Mutations in a minibinder against Luteimonas type II 3-dehydroquinate dehydratase

A loop tyrosine marked the binding site on the target, type II 3-dehydroquinate dehydratase from Luteimonas, lying between an exposed strand edge and a helix. All structures and binding outcomes here were computed, and none was measured.

Target sequence: MSIVMIRMSEPQAATQYDASLLPGILEALHARAARAGRTLCRYQCADERELLDRLAHLADDRAEIVLLDPGAYSQSKASLRDALARLKVPYIEVHDDFVGQQEPVIAPPVGPMLAVVNGYGAQSYTAALSIALENIGCAECENNYHVGT

Starting binder, 92 residues: EHPFDPEERARFLYRLLRELQKELGSTHRIIITFYGGNMFIWINNNGSRYFYPLEEVIKELEAAKDREERRKLIRKLAEEIREDFRRRRAHN

The predicted pose of the binder on its target:
Amino acid sequence: MSIVMIRMSEPQAATQYDASLLPGILEALHARAARAGRTLCRYQCADERELLDRLAHLADDRAEIVLLDPGAYSQSKASLRDALARLKVPYIEVHDDFVGQQEPVIAPPVGPMLAVVNGYGAQSYTAALSIALENIGCAECENNYHVGT
Amino acid sequence: EHPFDPEERARFLYRLLRELQKELGSTHRIIITFYGGNMFIWINNNGSRYFYPLEEVIKELEAAKDREERRKLIRKLAEEIREDFRRRRAHN
Repeated sequence: MSIVMIRMSEPQAATQYDASLLPGILEALHARAARAGRTLCRYQCADERELLDRLAHLADDRAEIVLLDPGAYSQSKASLRDALARLKVPYIEVHDDFVGQQEPVIAPPVGPMLAVVNGYGAQSYTAALSIALENIGCAECENNYHVGT
Repeated sequence: EHPFDPEERARFLYRLLRELQKELGSTHRIIITFYGGNMFIWINNNGSRYFYPLEEVIKELEAAKDREERRKLIRKLAEEIREDFRRRRAHN
């Protein structure tokens, strides 16, 4: 069972560094998921085609939830919206934007969008992971509680 | 006295949002939005969309002394949201 994190590269920023996910932050994200018994699967997508392909193969990772950083693709085309509408697991939209310069979010919301976390830098990812783990824990609790009745 | 880090604040607010979603049922889709220290609810009901700031309500929820008081506040918020949708539909 896994948490799948998908990050889009900015078309213009594909040659620039991404300081939000320094190795220490990535290590902390993996460790936090592991303490909950989950694997964090990370993917970097260079374009919409790679994004759509990753979304179509979430079952290969046994994904329970997706953390999606769509970057500039937040103003997505119909094919991305259709793919998100078909997701069988929730997703959280994540932006590491600095406060005051915020990327547009996917609007209107589509498919099983659970939350948007924007403007905390690297902490957008740690906060999104916390929401994801809480969602997974709540779903497990509901299933166990209702099974015997 | 206890500063919340963004991670703990997100978990706390998500749990409360889930309770609010239960009170509103399936006719209102709630998406919690965090923008650099601010919190909003994006609420969708049959194509109608509203942006609802929660800052004052969050202060009340954080100050609530027990779960019973929190539940009452969440019910009150759900009623306010339903009333807002009714007013907006009447203003069509």

The binder's first helix lay against the target helix, its first strand paired with target Val116 and Asn118, and both touched target Tyr120. Every mutation was in the binder; residues numbered above 92 are the target's, as is Arg32. Each mutant was built on and compared with the reference, the best design up to that point.

Mutant 1. Tyr14His/Arg18Glu replaced a tyrosine that lay against Leu114, Ile131, Glu134 and Asn135, hydrogen-bonding to the last, and an arginine paired with Glu142. Predicted affinity fell, and the pair was dropped. The complex could not be modelled reliably. Histidine may have covered the patch less well, or glutamate may have been repelled by its acidic neighbors.

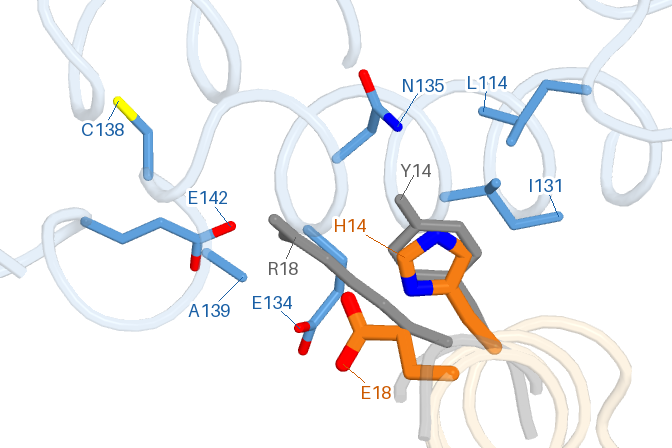
Tyr14His/Arg18Glu near target Leu114, Ile131, Asn135 and Glu142, with old side chains gray, new ones orange and target residues blue. These views use one predicted model apiece and draw its polar contacts as dashes; the description keeps to bonds found in a majority of the models.

Mutant 2. Ile32Leu/Thr33Arg altered the first strand, where Ile32 bonded to the Val116 backbone and Thr33 rested on that valine. The computed effect on binding was positive, and this became the reference. Leu32 extended the backbone pairing to Leu114, while Arg33 hydrogen-bonded to the Gln102 backbone and formed a salt bridge with Glu103. Either could have contributed.

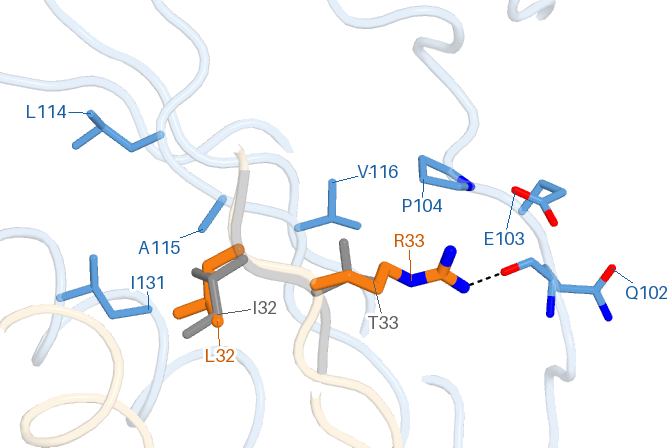
Ile32Leu/Thr33Arg beside target Gln102, Glu103, Leu114 and Val116.

Mutant 3. Glu7Gln/Tyr14Asn changed a glutamate salt-bridged to target Arg32, along with the tyrosine on Ile131 and Asn135. Predicted binding moved sharply downward, and the reference stood. No dependable binding arrangement emerged. Both failures so far had shrunk Tyr14, suggesting that its large ring mattered, although neither changed it alone.

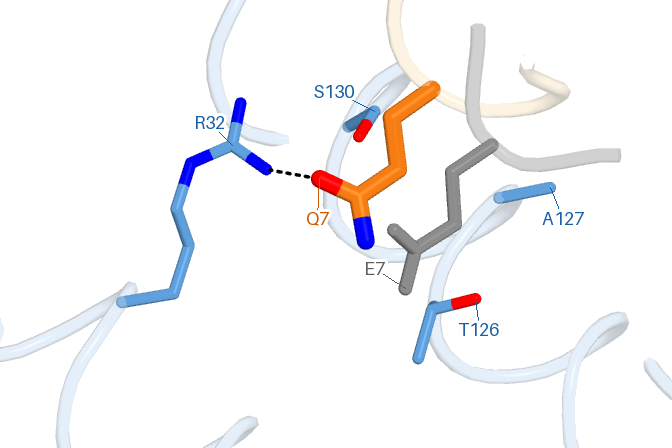
Glu7Gln near target Arg32, Thr126 and Ser130.

Mutant 4. Pro6Leu/Phe34Met exchanged a proline touching Tyr120 and Gln123 and a phenylalanine lying on Val117 and Tyr120. The result was a tighter predicted binder, which became the reference. Leu6 additionally reached Ala127, and Met34 kept the phenylalanine's contacts. Better nonpolar packing around Tyr120 may have outweighed the loss of the salt bridge from binder Arg33 to Glu103.

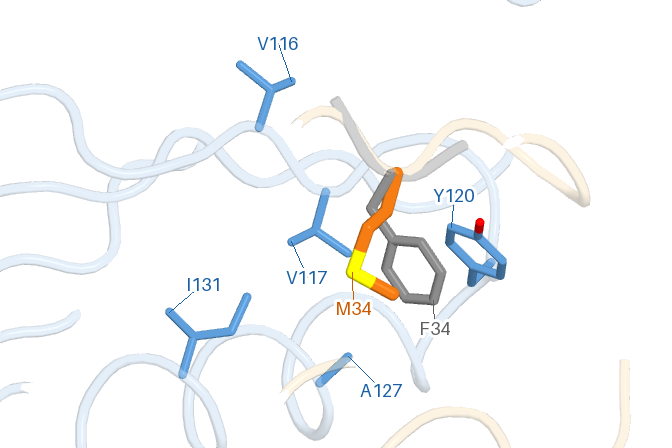
Phe34Met among target Val117, Tyr120 and Ala127.

Mutant 5. Glu7Ile/Tyr35Gly/Gly36Asn removed the glutamate paired with target Arg32, a tyrosine lying on Val116 and Asn118, and a glycine bonded to the Asn118 backbone. Modelled affinity rose, and all three mutations were kept. Ile7 packed against target Arg32 and Thr126, while Asn36 retained the backbone bond and added hydrogen bonds with Gly119 and Tyr120. The closer engagement of this loop may have helped, and the salt bridge was evidently dispensable here.

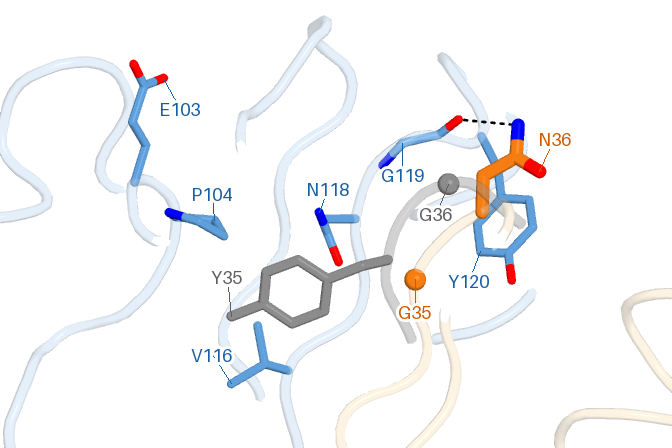
Tyr35Gly/Gly36Asn along target Asn118, Gly119 and Tyr120.

Mutant 6. Met34Tyr/Gly35Glu replaced the methionine, now against Tyr120 and Ala127, and a glycine whose backbone bonded to Tyr120. The computed outcome was strongly negative, and neither was kept. Tyr34 touched Val117 instead of Ala127, and Glu35 met Asn118 but lacked the Tyr120 bond. Since phenylalanine had been accommodated at position 34, the added hydroxyl or the neighboring charge seemed likelier culprits than the ring.

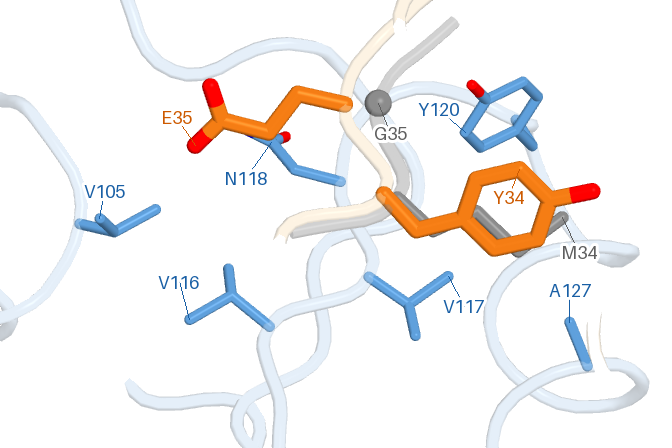
Met34Tyr/Gly35Glu near target Val117, Asn118 and Tyr120.

Mutant 7. Ala10Trp/Met34Leu changed an alanine seated on Ala127 and Ile131, together with the same methionine. Predicted binding dropped steeply, so the reference remained. The binder shifted, Trp10 found no lasting contact, and Leu34 touched Val117 in place of Tyr120 and Ala127. Tryptophan was probably too large for the space between the helices.

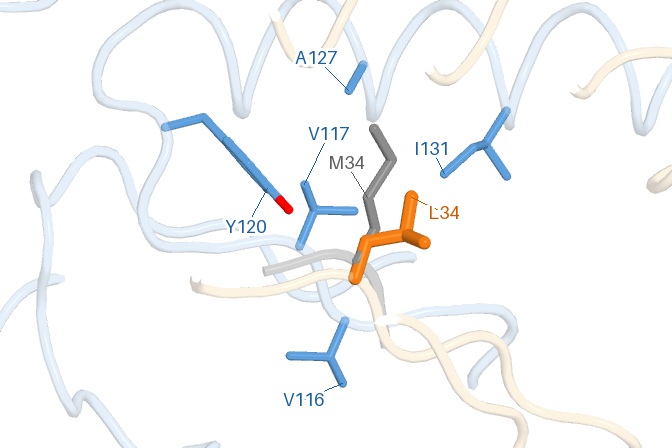
Met34Leu near target Val117, Tyr120 and Ala127.

Mutant 8. Ile7Leu/Ala10Lys altered the isoleucine on target Arg32 and Thr126 and the alanine on Ala127 and Ile131. This was a much looser binder in the model and was discarded. The binder again moved: Leu7 took over the alanine's partners, Lys10 had no stable partner, and binder Leu6 left Tyr120. Displacement with both larger residues suggested that position 10 needed to stay small.

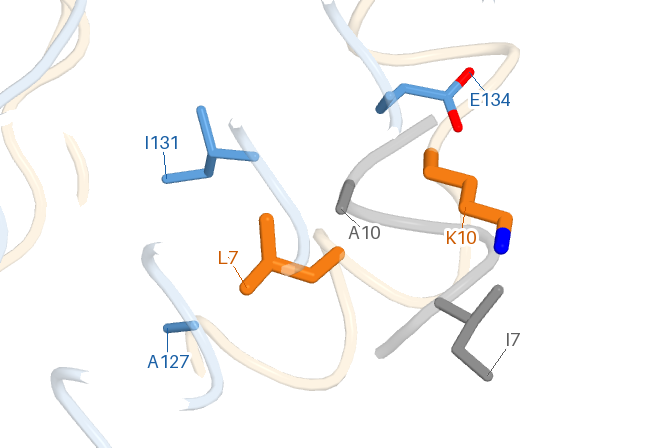
Ile7Leu/Ala10Lys near target Ala127 and Ile131, with the old binder superimposed on the new pose.

Mutant 9. Lys22Gln/Met34Asp changed a lysine without persistent target contacts and the methionine on Tyr120 and Ala127. Predicted affinity declined greatly, and the pair was rejected. Gln22 also stayed clear of the target. Asp34 hydrogen-bonded to Tyr120 but lost Ala127, and the new bond probably could not repay the cost of placing a charge among nonpolar groups.

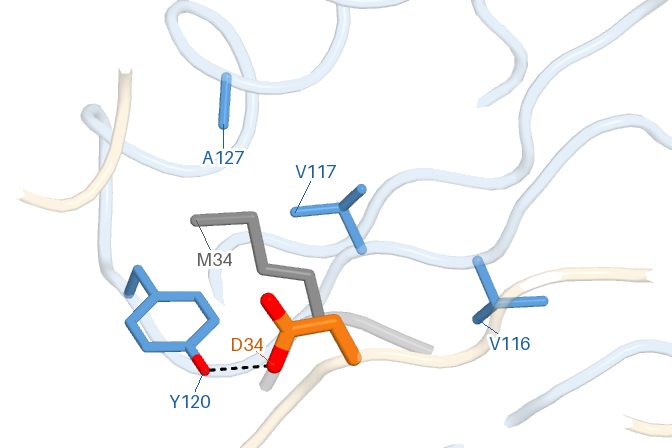
Met34Asp near target Val117, Tyr120 and Ala127.

Mutant 10. Leu6Phe/Leu17Asn replaced one leucine touching Tyr120, Gln123 and Ala127 and another that grazed Leu114. The computed effect was markedly unfavorable, and both leucines stayed. Phe6 kept the same partners, Asn17 had none, and binder Met34 lost Tyr120. The ring may have crowded the site, or asparagine may have weakened the binder's own helix and core.

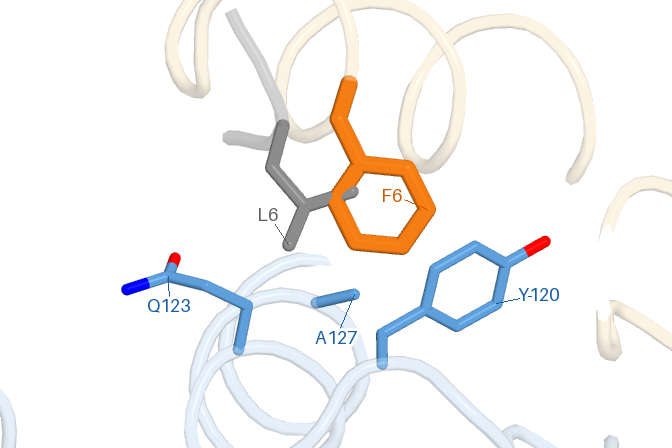
Leu6Phe against target Tyr120, Gln123 and Ala127.

Mutant 11. Arg11Ile/Tyr14Trp/Ile31Gly removed an arginine paired with Glu134, the tyrosine bonded to Asn135, and an isoleucine on Pro109, Met113 and Ala115. Predicted binding went far downward, and none was retained. Ile11 touched Ser130 and Glu134 without a salt bridge, Trp14 covered the tyrosine's patch without its hydrogen bond, and Gly31 only brushed Leu114. Any of these losses could have mattered, and glycine also tends to destabilize strands.

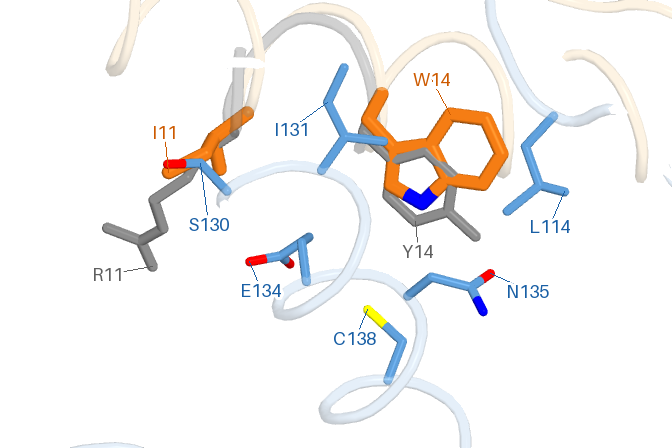
Arg11Ile/Tyr14Trp near target Ile131, Glu134 and Asn135.

Mutant 12. Leu6Ile/Leu17Phe revisited the leucine beside Tyr120 and the one at the edge of Leu114. The mutant was predicted to bind about as tightly as the reference, which was kept. Ile6 added Thr126 and Phe17 packed against Leu114, while binder Ala10 lost Ile131. Both positions appeared to tolerate these nonpolar replacements without net benefit.

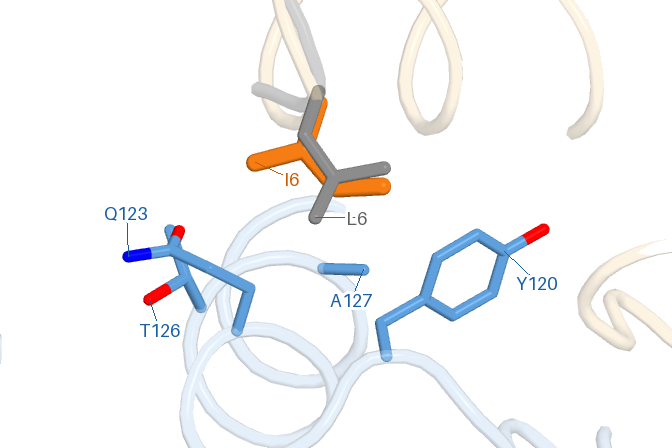
Leu6Ile among target Tyr120, Gln123, Thr126 and Ala127.

Mutant 13. Pro3Ser/Arg11Lys/Leu32Lys changed a proline touching Gln123, the arginine paired with Glu134, and the leucine bonded to the Val116 backbone. Much of the predicted affinity was lost, and the reference held. The model gave no trustworthy complex, leaving no contacts to explain the result. One possibility was that lysine at position 32 buried a charge beside the paired strands.

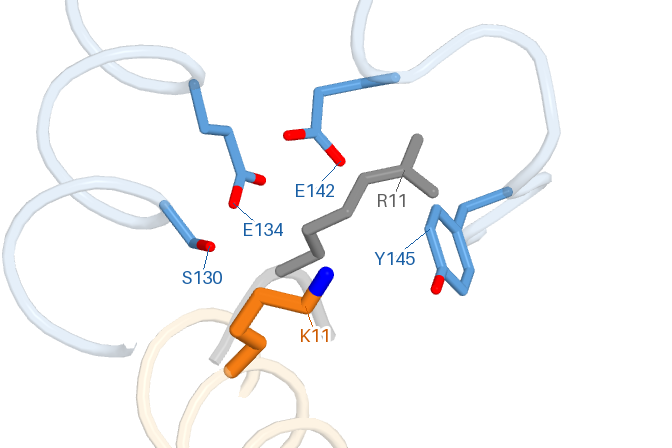
Arg11Lys near target Ser130 and Glu134.

Mutant 14. Arg11Thr/Ile31Val shortened the arginine paired with Glu134 and the isoleucine on Pro109, Met113 and Ala115. The computed outcome favored binding, and this became the reference. Thr11 only skimmed Ser130 and Glu134, whereas Val31 kept the isoleucine's partners. Elsewhere, binder Leu32 gained Ala115 and Asn36 gained Val99, though Gly35 lost its Tyr120 bond. The contacts did not clearly explain the gain, but this salt bridge also proved expendable.

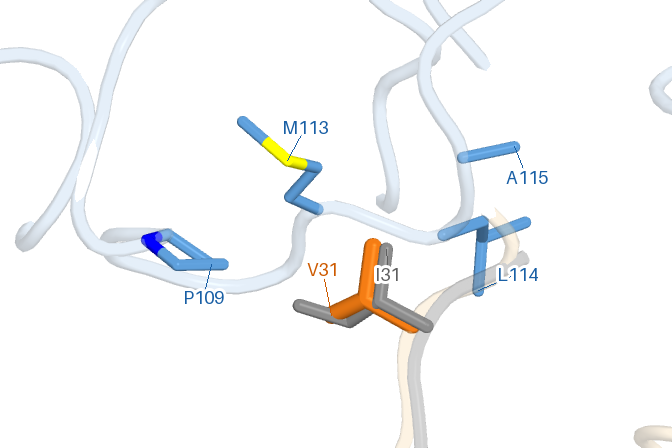
Ile31Val against target Pro109, Met113 and Ala115.

Mutant 15. Arg29Leu/Met34Pro replaced an arginine hydrogen-bonded to the Gly111 backbone and the methionine whose backbone paired with Val116 and Asn118. Predicted binding fell a long way, and the pair was dropped. The strand slipped out of register: binder Ile30 and Leu32 took over those bonds, Leu29 settled against Met113 and Ala115, and Pro34 against Gly119 and Tyr120. Proline lacks a backbone amide hydrogen, which probably broke the original pairing.

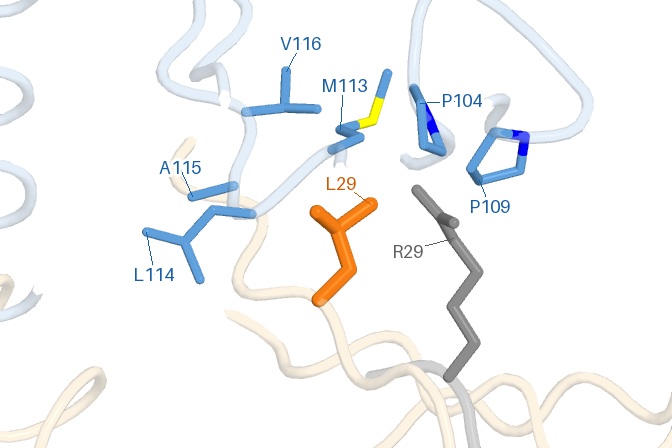
Arg29Leu near target Pro104, Met113, Leu114 and Ala115, with the old binder superimposed on the new pose.

Mutant 16. Arg18Lys/Ile30Val changed an arginine that by now had no regular target partner and an isoleucine in slight contact with Met113. The resulting binder was modelled as tighter and became the reference. Lys18 formed a salt bridge with Glu134, and Val30 lightly touched Leu114. Binder Arg9 also gained a hydrogen bond to Tyr120. Giving Glu134 a positive partner plausibly helped, though lysine was not tested alone.

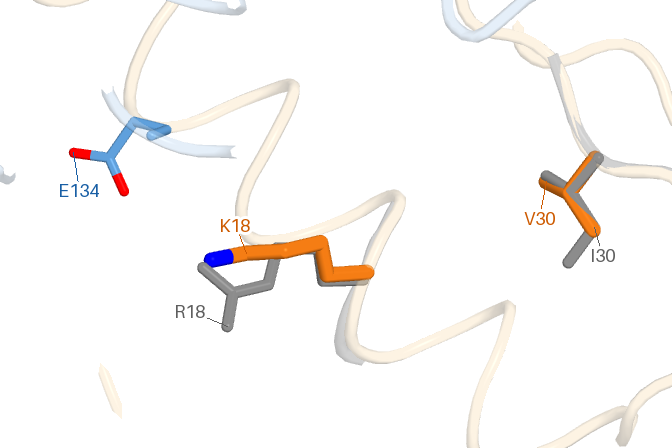
Arg18Lys/Ile30Val, shown with target Glu134.

Mutant 17. Arg29Gln/Leu32Ile altered the arginine bonded to Gly111 and the leucine that touched Ala115 and paired with Leu114 and Val116. Predicted affinity decreased sharply, and neither was kept. Gln29 bonded to the Gly111 and Met113 backbones, and Ile32 kept the pairing and added Ile131, while binder Arg9 lost its Tyr120 bond. These contacts hardly accounted for so large a fall, though the result agreed with mutant 2 in favoring leucine at position 32.

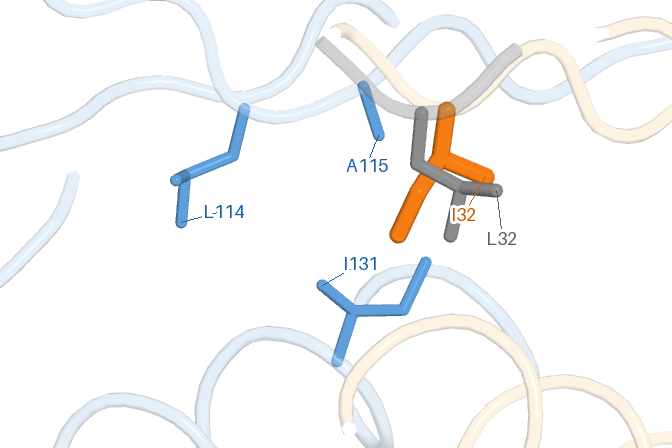
Leu32Ile near target Leu114, Ala115 and Ile131.

Mutant 16 was the best design overall, with a confidently modelled interface and far better predicted binding than the start. It carried Pro6Leu/Glu7Ile/Arg11Thr/Arg18Lys/Ile30Val/Ile31Val/Ile32Leu/Thr33Arg/Phe34Met/Tyr35Gly/Gly36Asn.

Final sequence: EHPFDLIERATFLYRLLKELQKELGSTHRVVLRMGNGNMFIWINNNGSRYFYPLEEVIKELEAAKDREERRKLIRKLAEEIREDFRRRRAHN

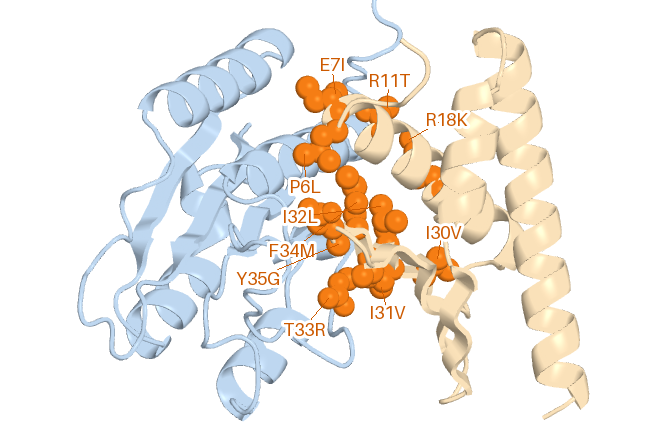
The final complex, with the target pale blue, the binder pale orange and side chains that differ from the start as orange spheres.

The predictions favored a binder strand held in register with target Leu114, Val116 and Asn118 through the backbones of positions 32 and 34, preferably leucine and methionine. Valine or isoleucine at 31 covered Pro109, Met113 and Ala115, arginine at 29 bonded to Gly111, and Gly35 with Asn36 fitted the Tyr120 loop. On the binder helix, they favored aliphatic residues at 6 and 7, alanine at 10 against Ala127 and Ile131, and tyrosine at 14, which combined packing with a hydrogen bond to Asn135. Positive residues at 15 and 18 complemented Glu134 and Glu142, whereas the salt bridges from 7 and 11 could be given up.

The predictions disfavored bulk at binder position 10, replacement of Tyr14, glycine at 31, charge at 32, and aspartate or proline at 34. Because every mutant combined mutations, these single-position preferences remained inferences.